The target is the tail fibers protein.

Target sequence: MSDSNIVLREYLKLKLSLGIHEVVFKKKDGSIRVLSATRDPGLIDQELYEKYMNPPPKSDGSIRKESTTSLPVYDIKDGWRSFSFDDLIGFGGLNKDEILKQAQSKIEG

Starting binder sequence: GLPKFKTAEERRAYVRRKFEERYGVKNDKDFEDTFNWLMKLVEEGVLKADDDDFLDVLFHVYEGLLQ

Folding the sequences together gives this model.
Amino acid sequence: MSDSNIVLREYLKLKLSLGIHEVVFKKKDGSIRVLSATRDPGLIDQELYEKYMNPPPKSDGSIRKESTTSLPVYDIKDGWRSFSFDDLIGFGGLNKDEILKQAQSKIEG
Amino acid sequence: GLPKFKTAEERRAYVRRKFEERYGVKNDKDFEDTFNWLMKLVEEGVLKADDDDFLDVLFHVYEGLLQ
């Protein structure tokens, strides 16, 4: 459950850090969304990146943690989007099982 | 889909109502700061308001901040 999401999150963060990649996920209404997405800072307007990545501080002074269940990505057409790993269908032509297999292969090799 | 909004204030009121429906009425600084921040992202074009998943995007961003 959370272990698979951790693996997906780290793999996708790494891949999306360079270039634009296809992300396919299921929206809450059951329809399919396809993004041409990136997390490459060189491909995102710096001001848009900074605004999205800097939410207000918590009043109790605690530090916000990254979500373990979702990943924000920048869609070149539609701007910032976020998707749940539970709703992920595909990345770069691979389904979730294929992504996990590739992520595991990199760790072992 | 989404109602068509004549003004940014109309959109803000609609979104606040949807947040209250989903999470209950909140009267604390962290919620108000987060909600104001989200609305600023929409107003500044960081998050697009004309997408059919607009509310779901806002809910996802908000719920990610609760962690």

Nothing here is measured: every structure and outcome comes from a structure prediction model.

## Mutant 1: K48E

What happens when K48E reverses a charge in the binder loop between helices 2 and 3?

Predicted affinity stays about the same, and the starting design remains the baseline. K48 hydrogen-bonds to the backbone of target K77 and rests against target D78, whereas E48 only grazes D78. A few other contacts go too, including binder D51's salt bridge to target R33, so these interactions appear dispensable.

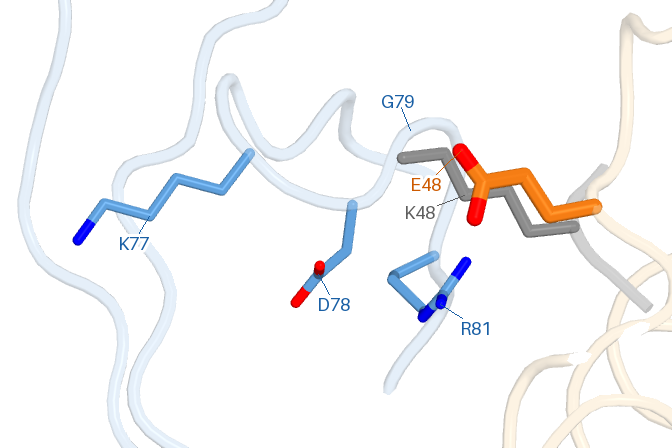
K48E, with the old side chain in gray, the new one in orange, and target K77, D78 and R81 in blue. Only one of the repeated predictions is pictured each time, with dashes for its possible hydrogen bonds; some don't hold up in repeat predictions, and the text doesn't count them.

## Mutant 2: H60N

How does the binder respond to H60N in helix 3?

It is predicted to bind better, and this mutant becomes the baseline. H60 lies against target S82 and F83. N60 gives up F83 but stays on S82 and hydrogen-bonds to its backbone, while binder V57 gains contact with target R81. The smaller amide probably suits the polar backbone of this strand better than the ring does.

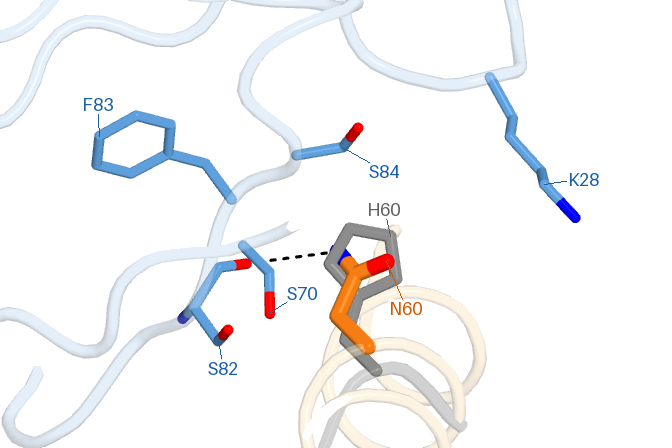
H60N beside target S82, F83 and S84.

## Mutant 3: W37Q and E44M

What do W37Q and E44M, both in helix 2, do together?

Computed binding drops sharply, so neither is kept. In the baseline, W37 lies against target Y52, N54, P55 and P56 and hydrogen-bonds to the backbone of K51 and N54, while binder E44 forms a salt bridge with target K51. The model cannot place the mutant reliably. Losing the ring, the charge or both could be responsible.

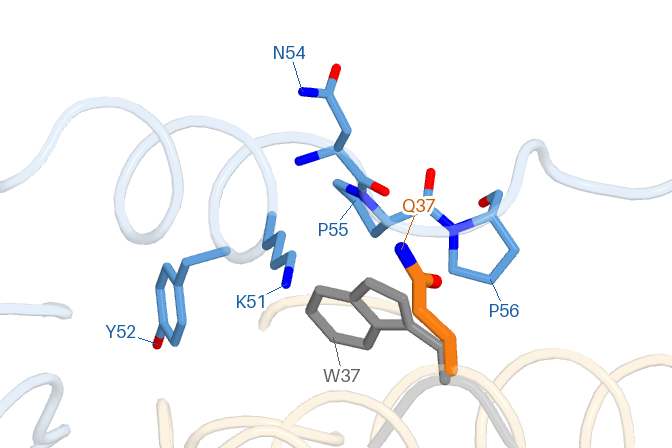
W37Q laid onto the earlier design's pose, with target K51, Y52, N54, P55 and P56.

## Mutant 4: D50N

What comes of removing a loop charge with D50N?

The prediction hardly moves, and the baseline stands. Neither D50 nor N50 makes a lasting contact with the target, which probably explains the indifference.

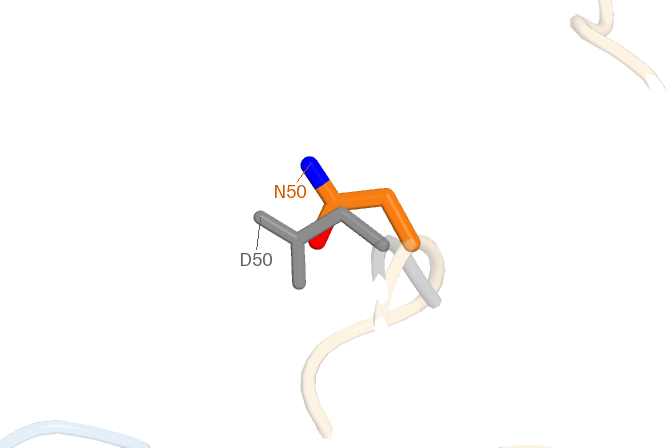
D50N, with no target residue close enough to be drawn.

## Mutant 5: W37E

How does W37E, an acid in place of helix 2's tryptophan, fare?

It is expected to hurt badly and is discarded. W37's contacts along the target stretch from K51 to P56 give way to an uncertain binding position. Tryptophan offers a broad face to proline and tyrosine rings and an NH to backbone carbonyls. Glutamate supplies neither, and this single substitution suggests that W37 is an anchor.

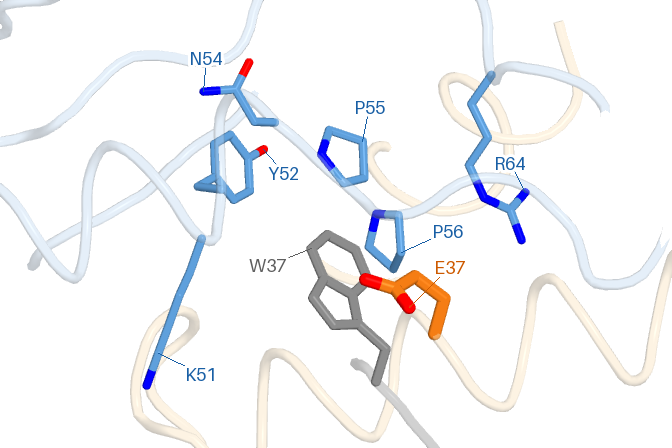
W37E with target K51, Y52, N54, P55 and P56.

## Mutant 6: E44H

What does E44H do in helix 2?

Predicted affinity falls steeply, so E44 stays. The baseline pairs E44 with target K51, but the mutant has no dependable placement. Histidine is mostly neutral and cannot form that salt bridge, a plausible reason for the loss.

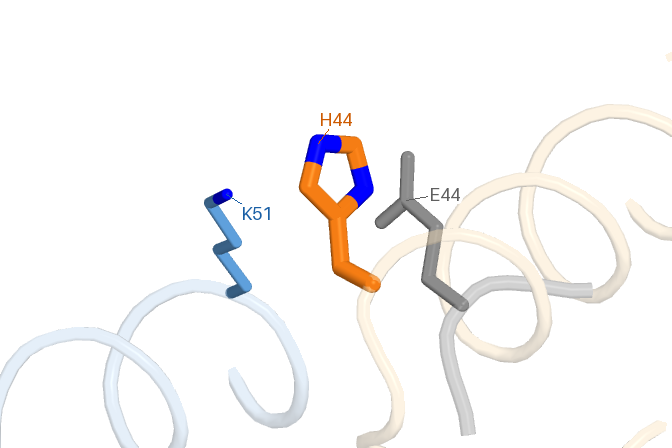
E44H beside target K51.

## Mutant 7: L41F and V61L

What follows when L41F in helix 2 and V61L in helix 3 enlarge two hydrophobic side chains?

The mutant is predicted to bind worse and is set aside. L41 touches target K51 and V61 touches target Y52, but after the substitutions the model is unsure where the binder sits. Added bulk may crowd these neighboring target residues, though neither substitution can be blamed individually.

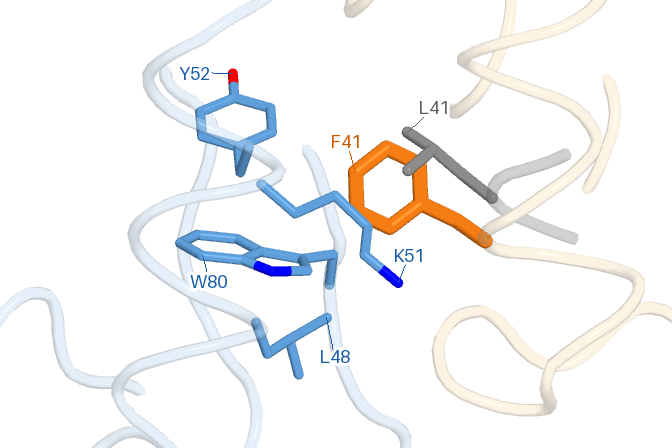
L41F with target L48, K51, Y52 and W80.

## Mutant 8: Q67D

What is the effect of Q67D at the binder's C-terminus?

Computed binding is essentially unchanged, and Q67 is retained. Glutamine contacts target S67 and hydrogen-bonds to T68, while the shorter aspartate only brushes these two and target K58. Binder L41 also gains contact with target Y52. The terminal hydrogen bond seems to contribute little.

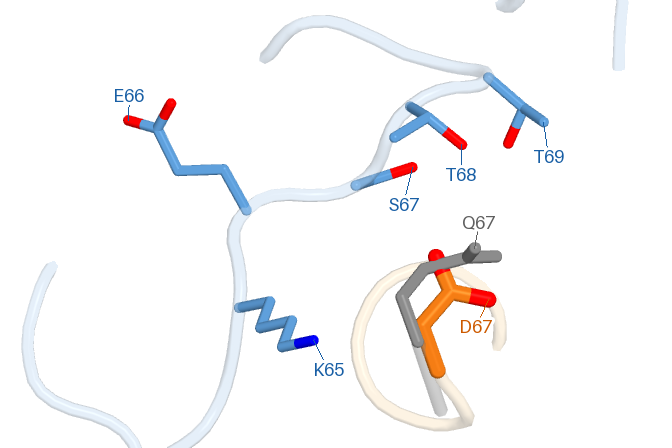
Q67D near target S67, T68 and T69.

## Mutant 9: E44Y

How does helix 2 take an aromatic ring through E44Y?

Predicted affinity falls, and the baseline holds. Y44 still leans on target K51 but forms no salt bridge. Binder L41 gains contact with target Y52 as binder L47 loses it, and binder D30 slips off target K58. Every replacement tried at position 44 removes the negative charge, which suggests that touching the lysine is not enough.

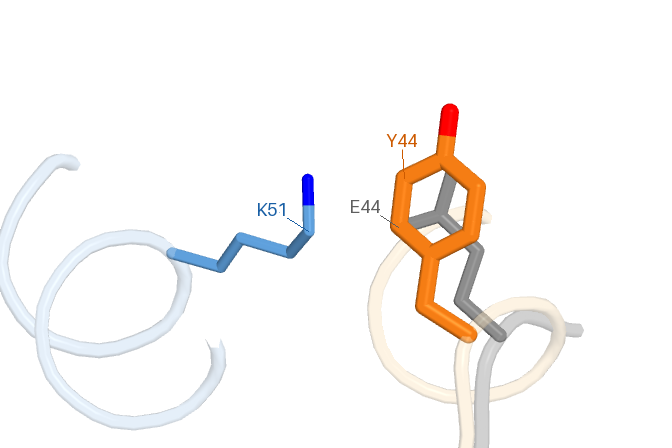
E44Y beside target K51.

## Mutant 10: V46K and Q67D

What results from combining the loop substitution V46K with terminal Q67D?

The mutant is far less likely to bind, by the model, and is dropped. V46 nestles among target L48, K51, Y52 and W80, and Q67 meets target S67 and T68; the mutant finds no reliable position. Since Q67D alone changes little, V46K is the likelier cause. It would put a long, charged side chain in a largely hydrophobic patch beside another lysine.

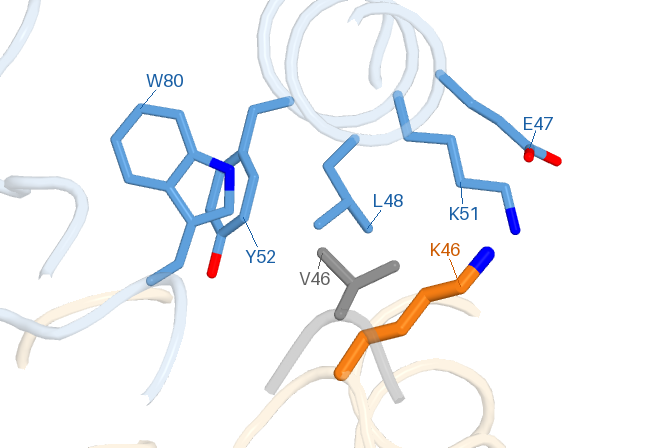
V46K with target L48, K51, Y52 and W80.

## Mutant 11: V25K and L65F

What happens with V25K, in the loop after helix 1, plus L65F in helix 3?

Computed binding goes down, so both are left behind. Position 25 has no stable target contact either way. L65 touches target P55 and R64 and hydrogen-bonds to R64 through its own backbone, whereas F65 keeps only P55. Binder W37 also loses its bond to the backbone of target N54. The ring may fit poorly, but an indirect effect of V25K cannot be excluded.

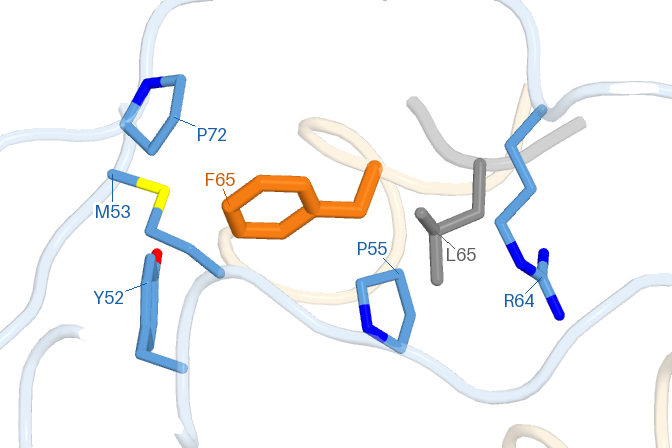
L65F with target Y52, P55 and R64.

## Mutant 12: D56Q

How does D56Q, a longer and neutral side chain in helix 3, affect the design?

It is expected to hurt and is not adopted. Both D56 and Q56 rest against target K28, so the contacts do not explain the result. Weaker electrostatic attraction to that lysine is one possibility.

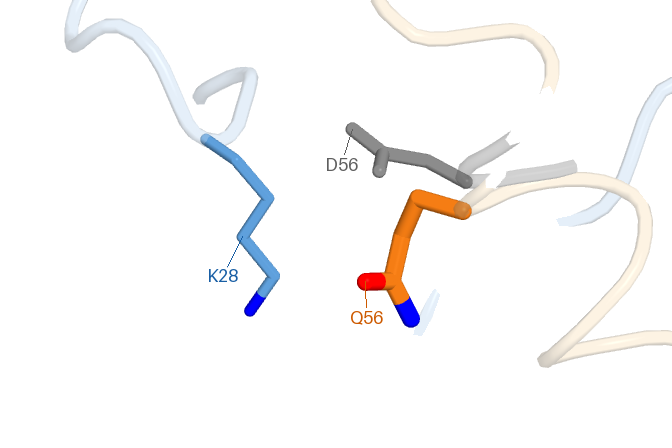
D56Q beside target K28.

## Mutant 13: V61T

What does V61T do by trading a methyl for a hydroxyl in helix 3?

Predicted affinity rises, and V61T joins H60N in the baseline. Like valine, T61 sits against target Y52, but it also hydrogen-bonds to it, while binder V46 loses its contact with that tyrosine. Threonine probably helps by keeping valine's branched shape and adding a partner for the tyrosine hydroxyl.

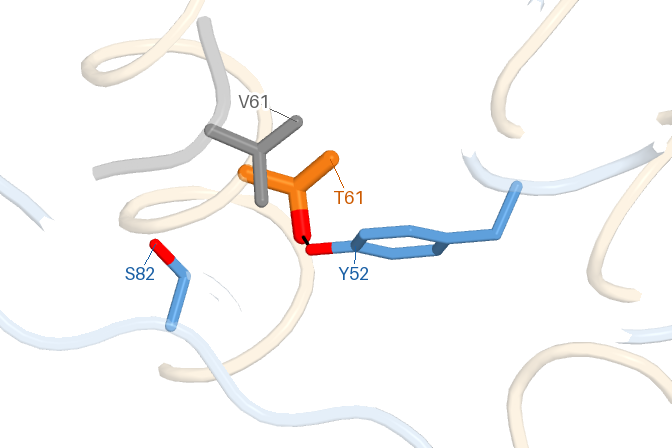
V61T with target Y52 and S82.

## Mutant 14: D50N

What does the loop substitution D50N do now that T61 is present?

Computed binding stays level, so the baseline keeps D50. Where aspartate has no lasting contact, N50 just reaches target R81. Binder D51 loses its salt bridge to that arginine and binder V46 regains target Y52, changes that may be minor or may cancel.

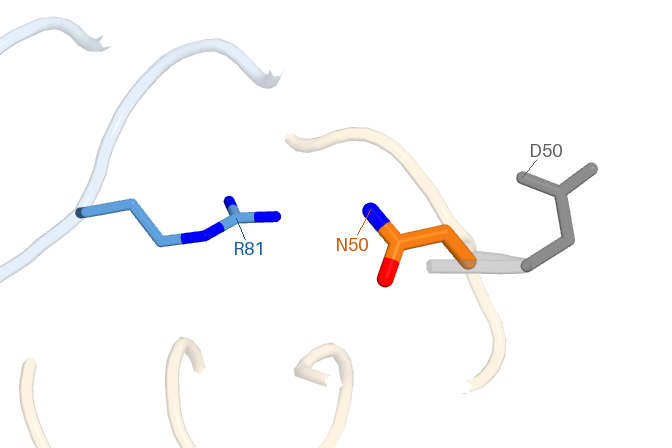
D50N near target R81.

## Mutant 15: F59D

What follows from F59D, an acid in place of an aromatic ring in helix 3?

The mutant is predicted to bind worse, and F59 stays. Phenylalanine lies against target K28, whereas D59 holds no steady contact despite its complementary charge. Binder W37 also loses its hydrogen bond to the backbone of target N54. The ring may support the lysine's hydrocarbon stem or steady the binder's own helix.

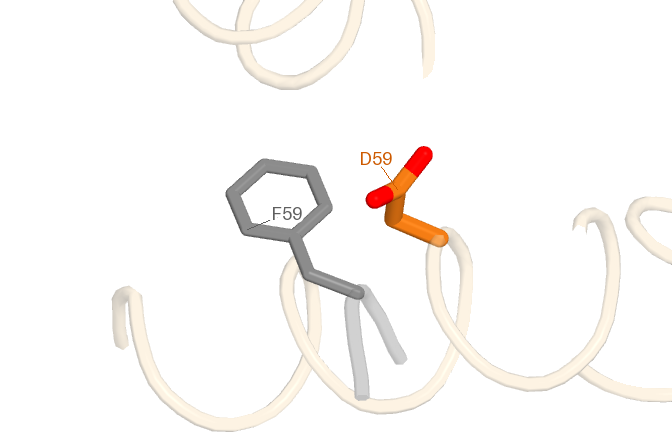
F59D, with the old binder laid onto the new pose and no target residue close enough to be drawn.

## Mutant 16: D30N and T61V

How do D30N in helix 2 and the reversion T61V in helix 3 act together?

They are expected to hurt greatly, and neither is carried forward. D30 touches target K58 and S59 and hydrogen-bonds to S59's side chain and backbone; N30 only hydrogen-bonds to K58. V61 leaves target Y52 and merely skims R64. Binder D33 and W37 also lose target P56 and N54, respectively. The reversion undoes an earlier gain and D30N may add to the damage, but its share is not isolated.

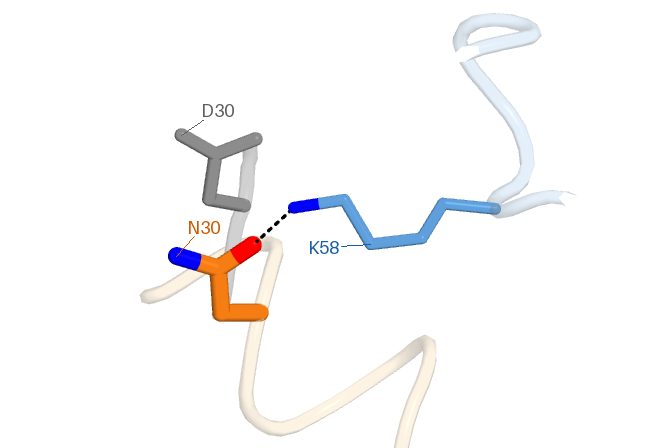
D30N beside target K58, with the old binder laid onto the new pose.

## Mutant 17: D50N and V57S

What happens when the loop substitution D50N accompanies V57S in helix 3?

Predicted affinity rises sharply, and both enter the baseline. S57 keeps valine's contact with target R81 and adds a hydrogen bond to the backbone of S82. N50, unlike the unengaged D50, hydrogen-bonds to target D78 and R81.

The binder loop also gains backbone-to-backbone bonds from V46 to target W80 and from K48 to target D78, and K48's backbone bonds to target R81. The links from K48 to target K77 and from D51 to target R81 are lost. Because D50N alone changes little, the gain appears to need S57, perhaps because a smaller side chain lets the loop settle closer. Whether V57S would suffice alone is untested.

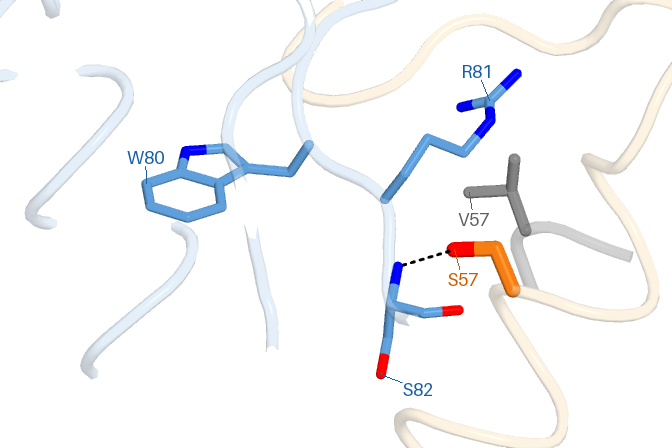
V57S with target W80, R81 and S82.

## What the predictions favor

The best design carries D50N, V57S, H60N and V61T, and is predicted to bind far better than the start, with a confidently modelled interface.

Final binder sequence: GLPKFKTAEERRAYVRRKFEERYGVKNDKDFEDTFNWLMKLVEEGVLKANDDDFLDSLFNTYEGLLQ

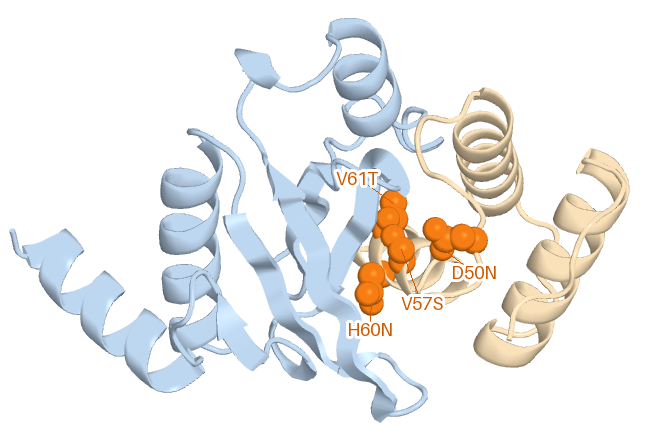
The final complex, with the target in pale blue, the binder in pale orange and the side chains that differ from the start as orange spheres.

The predictions favor keeping binder W37 against the target stretch from K51 to P56, an acid at position 44 for target K51, and a compact hydrophobic residue at 46 beside target L48. They also favor D56 and F59 in helix 3 and, less certainly, D30, L41 and L65, which are changed only in pairs. Binder D52 and D53 form salt bridges with the target's basic patch of K27, R33 and R81, though no mutant tests them.

The predicted gains come with small, neutral hydrogen-bonding side chains: S57 and N60 for the backbone of target S82, T61 for target Y52 and, alongside S57, N50 for target D78 and R81. Binder positions 48 and 67 tolerate the acids tried there. The model disfavors losing the ring at 37 or 59, removing the charge at 44 or 56, and probably placing a lysine at 46 or extra bulk around target Y52.